The target is a bacterial iron-only hydrogenase system regulator, possibly a single domain of it: MSQDNHYILGIHVDDRIKRASDVQQLLTDYGCNIKTRIGLHEVTGNFCAGFGLILLEMIGDADKIGELAKKLDAIEGVSIQQMVFEHP

The starting binder is a nanobody (VHH): QVQLVESGGGVVQPGRSLRLSCAASGSVSNIRDMGWYRQAPGKQRELVASIRTASGSTNYADSVKGRFTISRDNSKNTMYLQMNSLKPEDTAVYYCYALVLLEKTPYFELEANYWGQGTQVTVSS

Predicted starting complex, target first:
Amino acid sequence: MSQDNHYILGIHVDDRIKRASDVQQLLTDYGCNIKTRIGLHEVTGNFCAGFGLILLEMIGDADKIGELAKKLDAIEGVSIQQMVFEHP
Amino acid sequence: QVQLVESGGGVVQPGRSLRLSCAASGSVSNIRDMGWYRQAPGKQRELVASIRTASGSTNYADSVKGRFTISRDNSKNTMYLQMNSLKPEDTAVYYCYALVLLEKTPYFELEANYWGQGTQVTVSS
């Protein structure tokens, strides 16, 4: 009997345009582990215009989800937060 | 809404070639990426190749570089995977995928993956 936790990864990118291809490549590599993704746009008038926030609804092997999180966090200007909801 | 239909799978001898096709229909103008994953018996589904719709940039798994080529015919909304020099370890169910933009506003973008039903590729002597 398998019991899957619900994982959500939050990705903050300091320079969304500059980092877009690096982040996108990792999301493509782990596409089987991503059910849904949402990009939130930041509205600024000054130097904050380049950053972005991405939310990923994750599925599949927790080890693979952890691999993605580590690889994303290793990118300069990218920060990761994770939420895990356990099934009762 | 996007529907994906794979074709071109089959049984071939090692060293031979196959060409897989993935025809997309529906809201195809919203496709951002397309590509192929494969799943061998007892293994997890893995990325084989991908192509970005806007730039045409491609990416390949190390195990297929130099042997497989992904391409897209924009006029037919069809993606192809040319598989040359096939090996027994390429045996798997091959799935077409598309990353589709579902909603875009000034505040957010929502994207989701769509999958085909898969086509079997078997490489055996």
């Amino acid at each position: 009997m398998s019991q899957d936790n619900h994982y959500i990864l939050g990705i903050h990118v300091d320079d969304r345009i500059k980092r877009a291809s690096d982040v996108q490549q990792l999301l493509t590599d782990y596409g089987c582990n991503i059910k849904t993704r949402i990009g939130l746009h930041e509205v600024t008038g000054n130097f904050c215009a380049g950053f972005g926030l991405i939310l990923l609804e994750m599925i599949g092997d927790a080890d693979k989800i952890g691999e993605l999180a580590k690889k994303l966090d290793a990118i300069e200007g990218v920060s990761i937060q994770q939420m895990v909801f356990e099934h009762p | 809404q996007v529907q994906l239909v794979e074709s071109g799978g089959g049984v071939v001898q090692p060293g031979r070639s196959l060409r897989l096709s993935c025809a997309a229909s529906g809201s195809v103008s919203n496709i951002r990426d397309m590509g192929w994953y494969r799943q061998a018996p007892g293994k997890q589904r893995e990325l084989v190749a991908s192509i970005r719709t806007a730039s045409g940039s491609t990416n390949y798994a190390d195990s297929v570089k130099g042997r497989f080529t992904i391409s897209r015919d924009n006029s037919k909304n069809t993606m192809y995977l040319q598989m040359n020099s096939l090996k027994p370890e390429d045996t798997a169910v091959y799935y077409c995928y598309a990353l589709v933009l579902l909603e875009k506003t000034p505040y957010f973008e929502l994207e989701a993956n769509y999958w085909g039903q898969g086509t079997q590729v078997t490489v055996s002597s």

The site comprises a helical patch (target Q24, Q25, T28, D29, G31 and C32) and a strand (target I34 to L40) leading into a loop at target H41. The nanobody's framework and CDR2 cover the helical patch, while CDR3 pairs with the strand through backbone hydrogen bonds. Numbering is sequential along each chain, and residues belong to the binder unless marked as the target's. All structures and binding effects described here are computed predictions, however plausible, and none has been measured.

The variant F108L/E109Q/E111P ranks lower than its parent, the starting design, and cannot be placed reliably on the target. In the parent, F108 rests against target I38, and the backbones of E109 and E111 pair with target G39 and R37. Proline lacks both the amide hydrogen used in strand pairing and the charge for E111's salt bridge to target R37, making it a plausible cause.

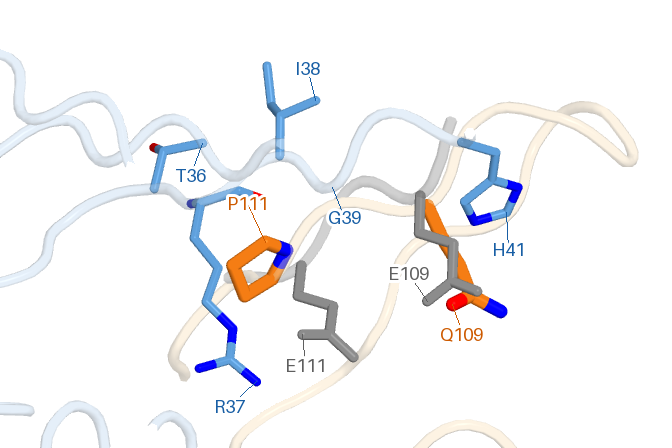
E111P and E109Q are overlaid on the parent's pose near target R37, G39 and H41, with old side chains gray, new ones orange and target residues blue. The close-ups each come from a single predicted structure, whose polar contacts are dashed; a bond that most other predictions lack is treated as absent in the text.

N59D/T105I also ranks lower, with no dependable binding geometry. The parent's N59, in CDR2, contacts target Q25 and hydrogen-bonds to target D29, whereas T105 in CDR3 only grazes target H41. Aspartate at 59 would bring two negative charges together, which may explain the result.

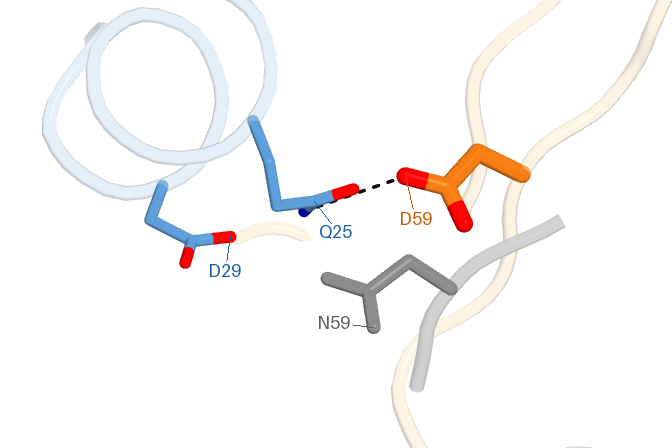
N59D is shown with target Q25 and D29.

With N59Q/A112P, the design ranks lower. Glutamine retains the amide that N59 offers target D29, and A112 makes only marginal contact with target K35. The variant's placement is uncertain, but proline could distort the CDR3 backbone next to the strand-pairing E111.

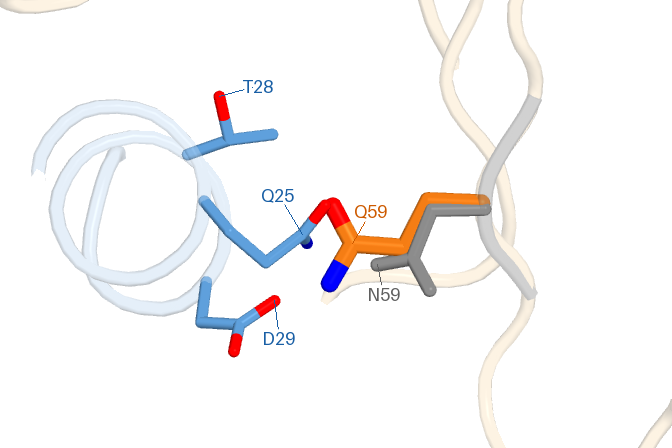
N59Q is overlaid on the parent's pose beside target Q25, T28 and D29.

R52L/F108N ranks below the parent and yields no trustworthy model of the complex. It alters both parts of the interface, since R52 in CDR2 lies against target Q24 and F108 against target I38. A small, polar asparagine is probably a poor partner for that hydrophobic side chain.

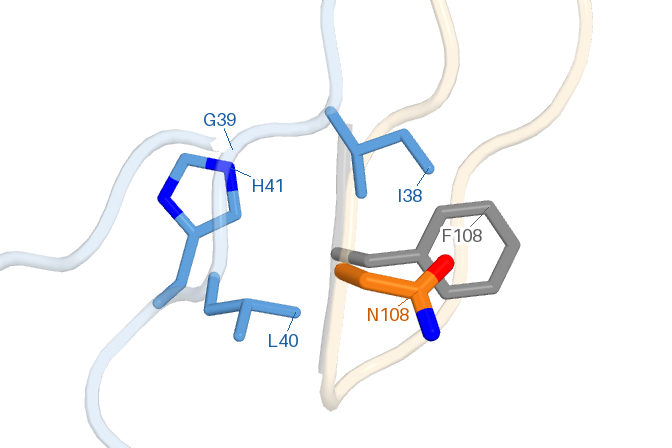
F108N appears alongside target I38 to H41.

The CDR3 pair Y107H/F108L ranks lower as well. Y107 binds target H41 through its backbone, which histidine could also do, and leucine keeps position 108 hydrophobic near target I38. With the new geometry unresolved, the contacts do not explain the drop.

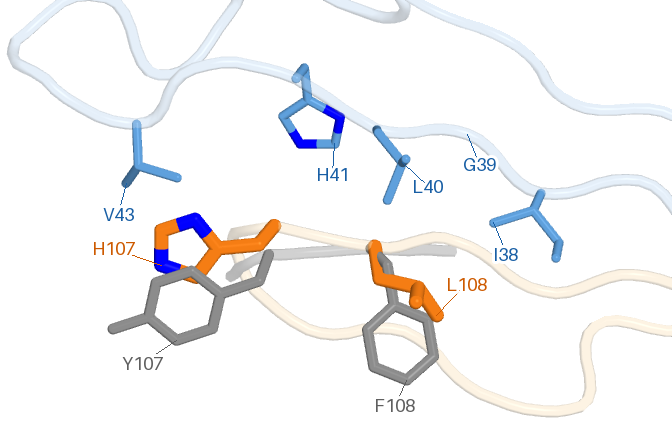
F108L and Y107H are drawn with target I38, L40, H41 and V43.

Y97M/L99A/N113S ranks lower, and its binding mode is unclear. In the parent's CDR3, Y97 brushes target T28, L99 leans on target R37, and N113 hydrogen-bonds to the backbone of target G31. All three replacements are smaller, and alanine at 99 may leave the long side chain of target R37 less covered.

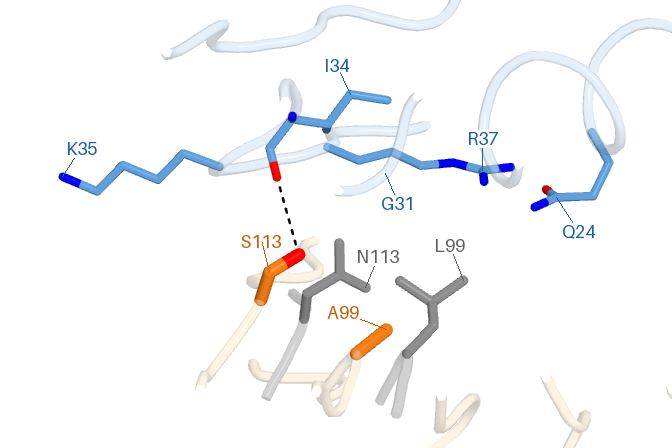
N113S and L99A are shown near target G31, K35 and R37.

L110V/N113A ranks higher and becomes the parent. V110 keeps the contact with target I38 but gives up target T36. A113 exchanges the hydrogen bond to target G31 for a backbone pairing with target K35. Framework Y37 also loses its bond to target G31, and F108 shifts from target I38 to L40. Longer strand pairing, perhaps helped by valine's preference for strands, may outweigh these losses, although neither mutation is tested alone.

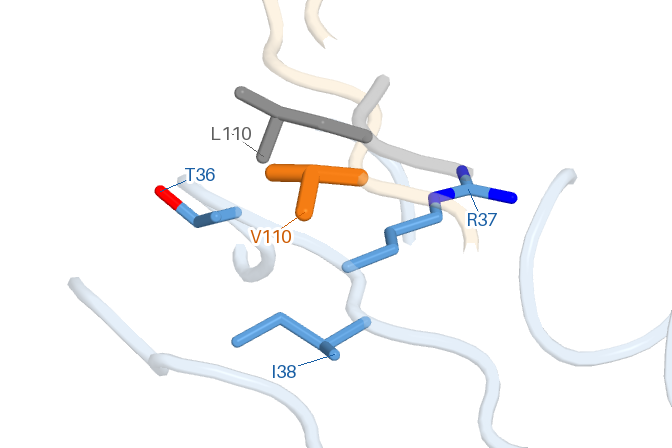
L110V is shown opposite target T36, R37 and I38.

On this background, F108L/E109L ranks lower and has no well-defined position on the target. The parent's F108 contacts target L40, while E109 pairs with target G39 and lies against target F47. Leucine could preserve the backbone bond, so the cost may lie in losing the polar side chain at 109 or the ring at 108.

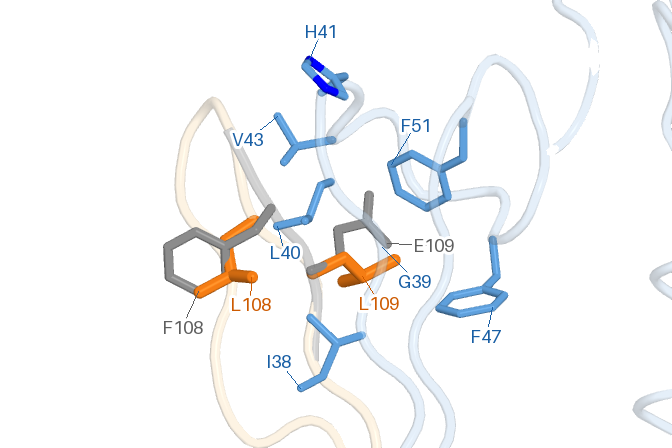
E109L and F108L appear with target G39, L40, H41 and F47.

D33E/Y107R ranks higher, and both mutations are carried forward. In CDR1, D33 scarcely reaches target Q24, whereas glutamate, one methylene longer, hydrogen-bonds to target T28. R107 keeps the backbone pairing with target H41 but loses tyrosine's contact with target V43, and P106 loses a backbone bond to target H41. The added reach toward the helix is a plausible source of the gain.

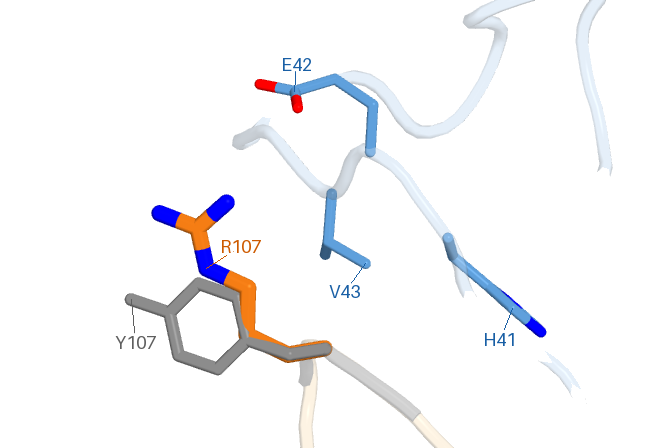
Y107R is drawn beside target H41, E42 and V43.

R52E/L99W/A112W ranks far lower. E52 gives up the contact with target Q24 and only skims target N46. W99 spreads across target I34 to R37, where leucine met only the arginine, and W112 presses more closely on target K35. Despite gains elsewhere, including a salt bridge from E111 to target R37, the hydrogen bonds from E33 to target T28 and Y97 to target R37 disappear. The added bulk may displace more useful polar contacts.

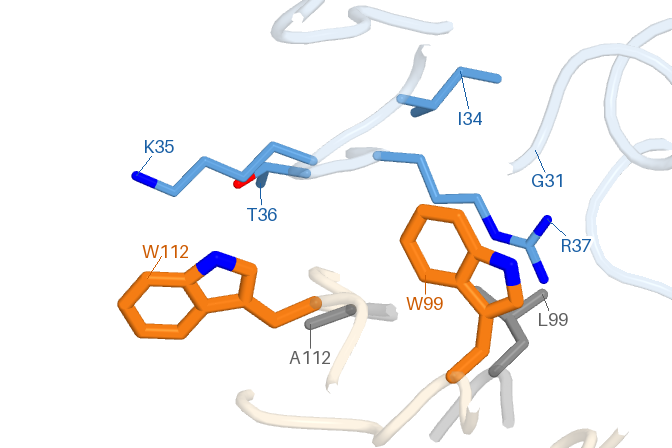
L99W and A112W are shown with target G31 and I34 to R37.

E33K/P106I likewise ranks far below the parent. K33 still hydrogen-bonds to target T28, but I106 loosens proline's contact with target V43, and both Y97 and L99 lose their interactions with target R37. A positive charge at 33 may disturb that nearby arginine, though the loss of proline's rigidity could also matter.

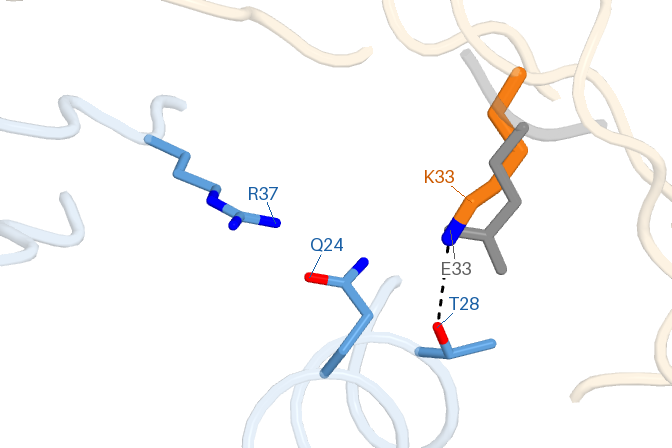
E33K appears among target Q24, T28 and R37.

For E33Y/F108P/E109T, the ranking is far lower, and no reliable complex emerges. The mutations replace the glutamate bonded to target T28, remove the ring against target L40, and put proline beside the residue paired with target G39. Disrupted strand pairing is one likely contributor.

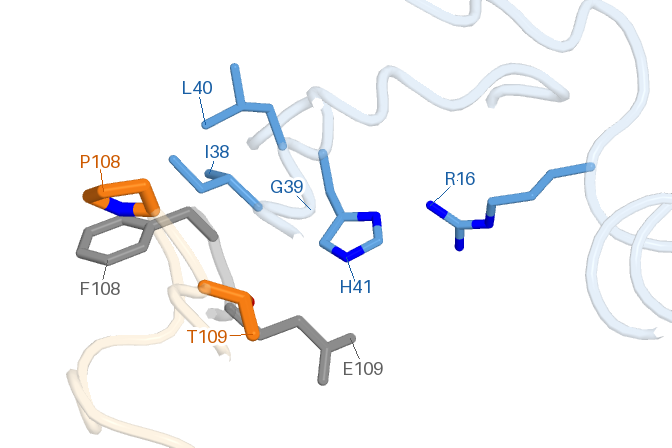
E109T and F108P are drawn with target R16 and I38 to H41.

Y97Q/R107L/A113W ranks far lower. The backbone bonds from 107 and 113 to target H41 and K35 persist, and W113 adds contacts with target G31, I34, T36 and R37. However, Q97 lacks tyrosine's hydrogen bond to target R37, and L99 loses contact with that residue, even as E111 gains a salt bridge to it. Tryptophan may be crowding the arginine's surroundings.

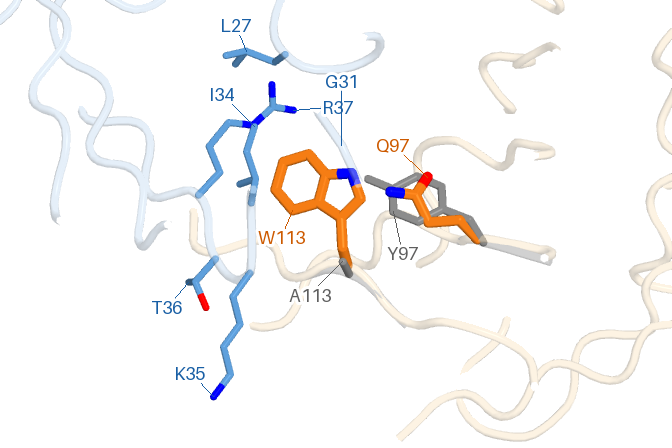
A113W and Y97Q are shown near target G31 and I34 to R37.

V110A/E111Y ranks lower than the parent. Y111 maintains the backbone pairing with target R37 and lays its side chain against it, but A110 retains little of valine's contact with target I38. The thinner hydrophobic cover probably costs more than tyrosine adds.

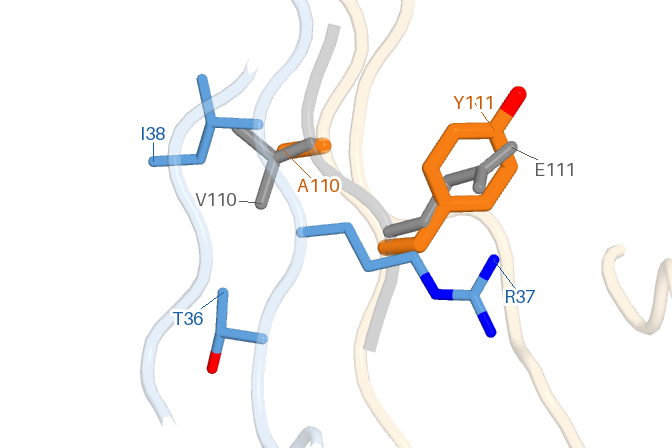
E111Y and V110A appear opposite target T36, R37 and I38.

N59Q/Y97W/E109D ranks higher and is adopted as the parent. Q59 keeps the hydrogen bond to target D29, adds one to the backbone of target Q25, and fits against target Q25 and T28. D109 stays paired with target G39 and gains a hydrogen bond to target H41, while framework L47 gains contact with target D29. These additions seem to outweigh the bond to target R37 that W97 gives up. N59Q also occurs in the lower-ranked N59Q/A112P, which points to proline as the liability there, though the backgrounds differ.

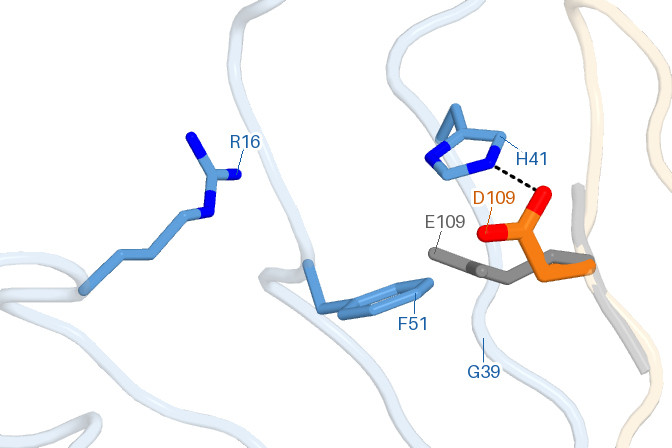
E109D is shown with target R16, G39, H41 and F51.

P106N/F108L/V110I ranks about level with the parent and is not retained. N106 gains a backbone hydrogen bond to target H41 and contact with target V43, while L108 and I110 preserve the contacts with target L40 and I38. Similar hydrophobic residues thus appear acceptable here, and F108L need not be the cause of the earlier drops.

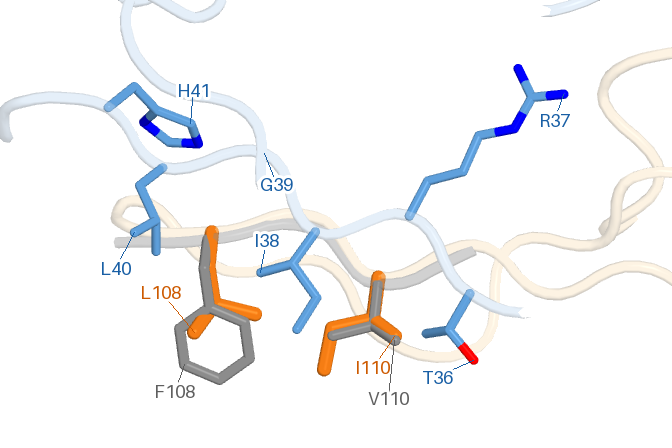
F108L and V110I are drawn along target T36 to H41.

R52Y/R107Y leaves the ranking essentially unchanged, so the parent stays. Y52 loses arginine's hydrogen bond and close contact with target Q24, while Y107 keeps the backbone pairing with target H41. Unless the effects cancel, neither arginine is essential, which suggests that E33 drives the gain from D33E/Y107R.

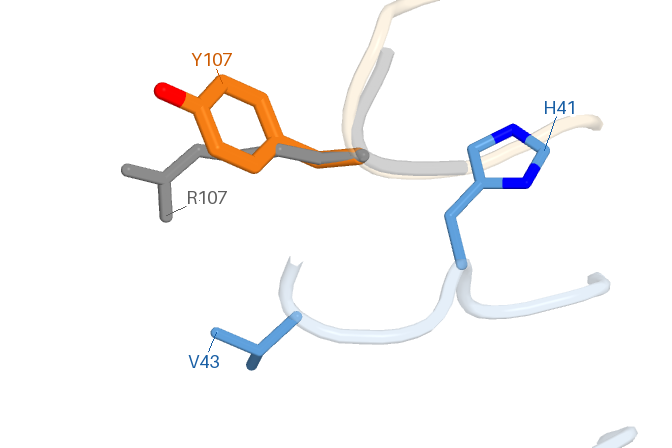
R107Y appears beside target H41 and V43.

The best design overall carries D33E/N59Q/Y97W/Y107R/E109D/L110V/N113A and ranks far higher than the start in predicted binding, with moderate confidence in its modelled interface. Its sequence is: QVQLVESGGGVVQPGRSLRLSCAASGSVSNIREMGWYRQAPGKQRELVASIRTASGSTQYADSVKGRFTISRDNSKNTMYLQMNSLKPEDTAVYYCWALVLLEKTPRFDVEAAYWGQGTQVTVSS

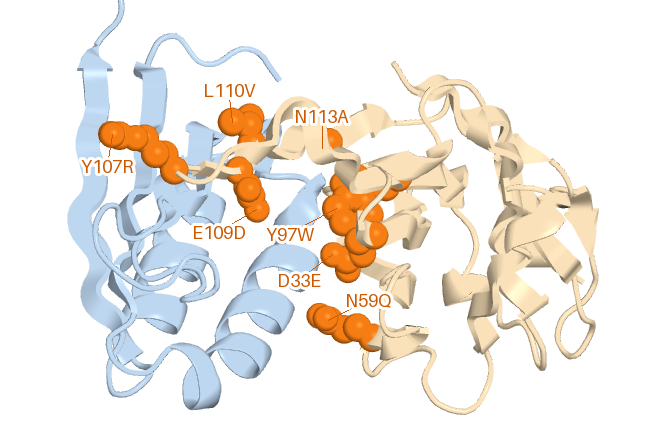
The final complex is shown with the target pale blue, the binder pale orange and side chains that differ from the start as orange spheres.

For this target, the predictions favor a CDR3 that pairs along the strand, with the backbones of binder positions 107, 109, 111 and 113 meeting target H41, G39, R37 and K35. Position 107 accepts arginine or tyrosine, while the best design has acidic residues at 109 and 111 and a small alanine at 113. Between them, hydrophobic side chains cover target L40 and I38: phenylalanine or leucine at 108, and valine or isoleucine at 110. L99 lies against target R37. At the helical patch, the models favor polar side chains long enough to hydrogen-bond, E33 and Q59, supported by the unmutated framework residues Y37, R45, L47 and W115.

Because every variant combines mutations, the liabilities remain inferences. The predictions disfavor proline at 108, 111 or 112, aspartate at 59, lysine at 33, and loss of hydrophobic contact at 108 or 110. They also disfavor tryptophan at 99, 112 or 113, where added contact around target K35 and R37 accompanies much weaker predicted binding.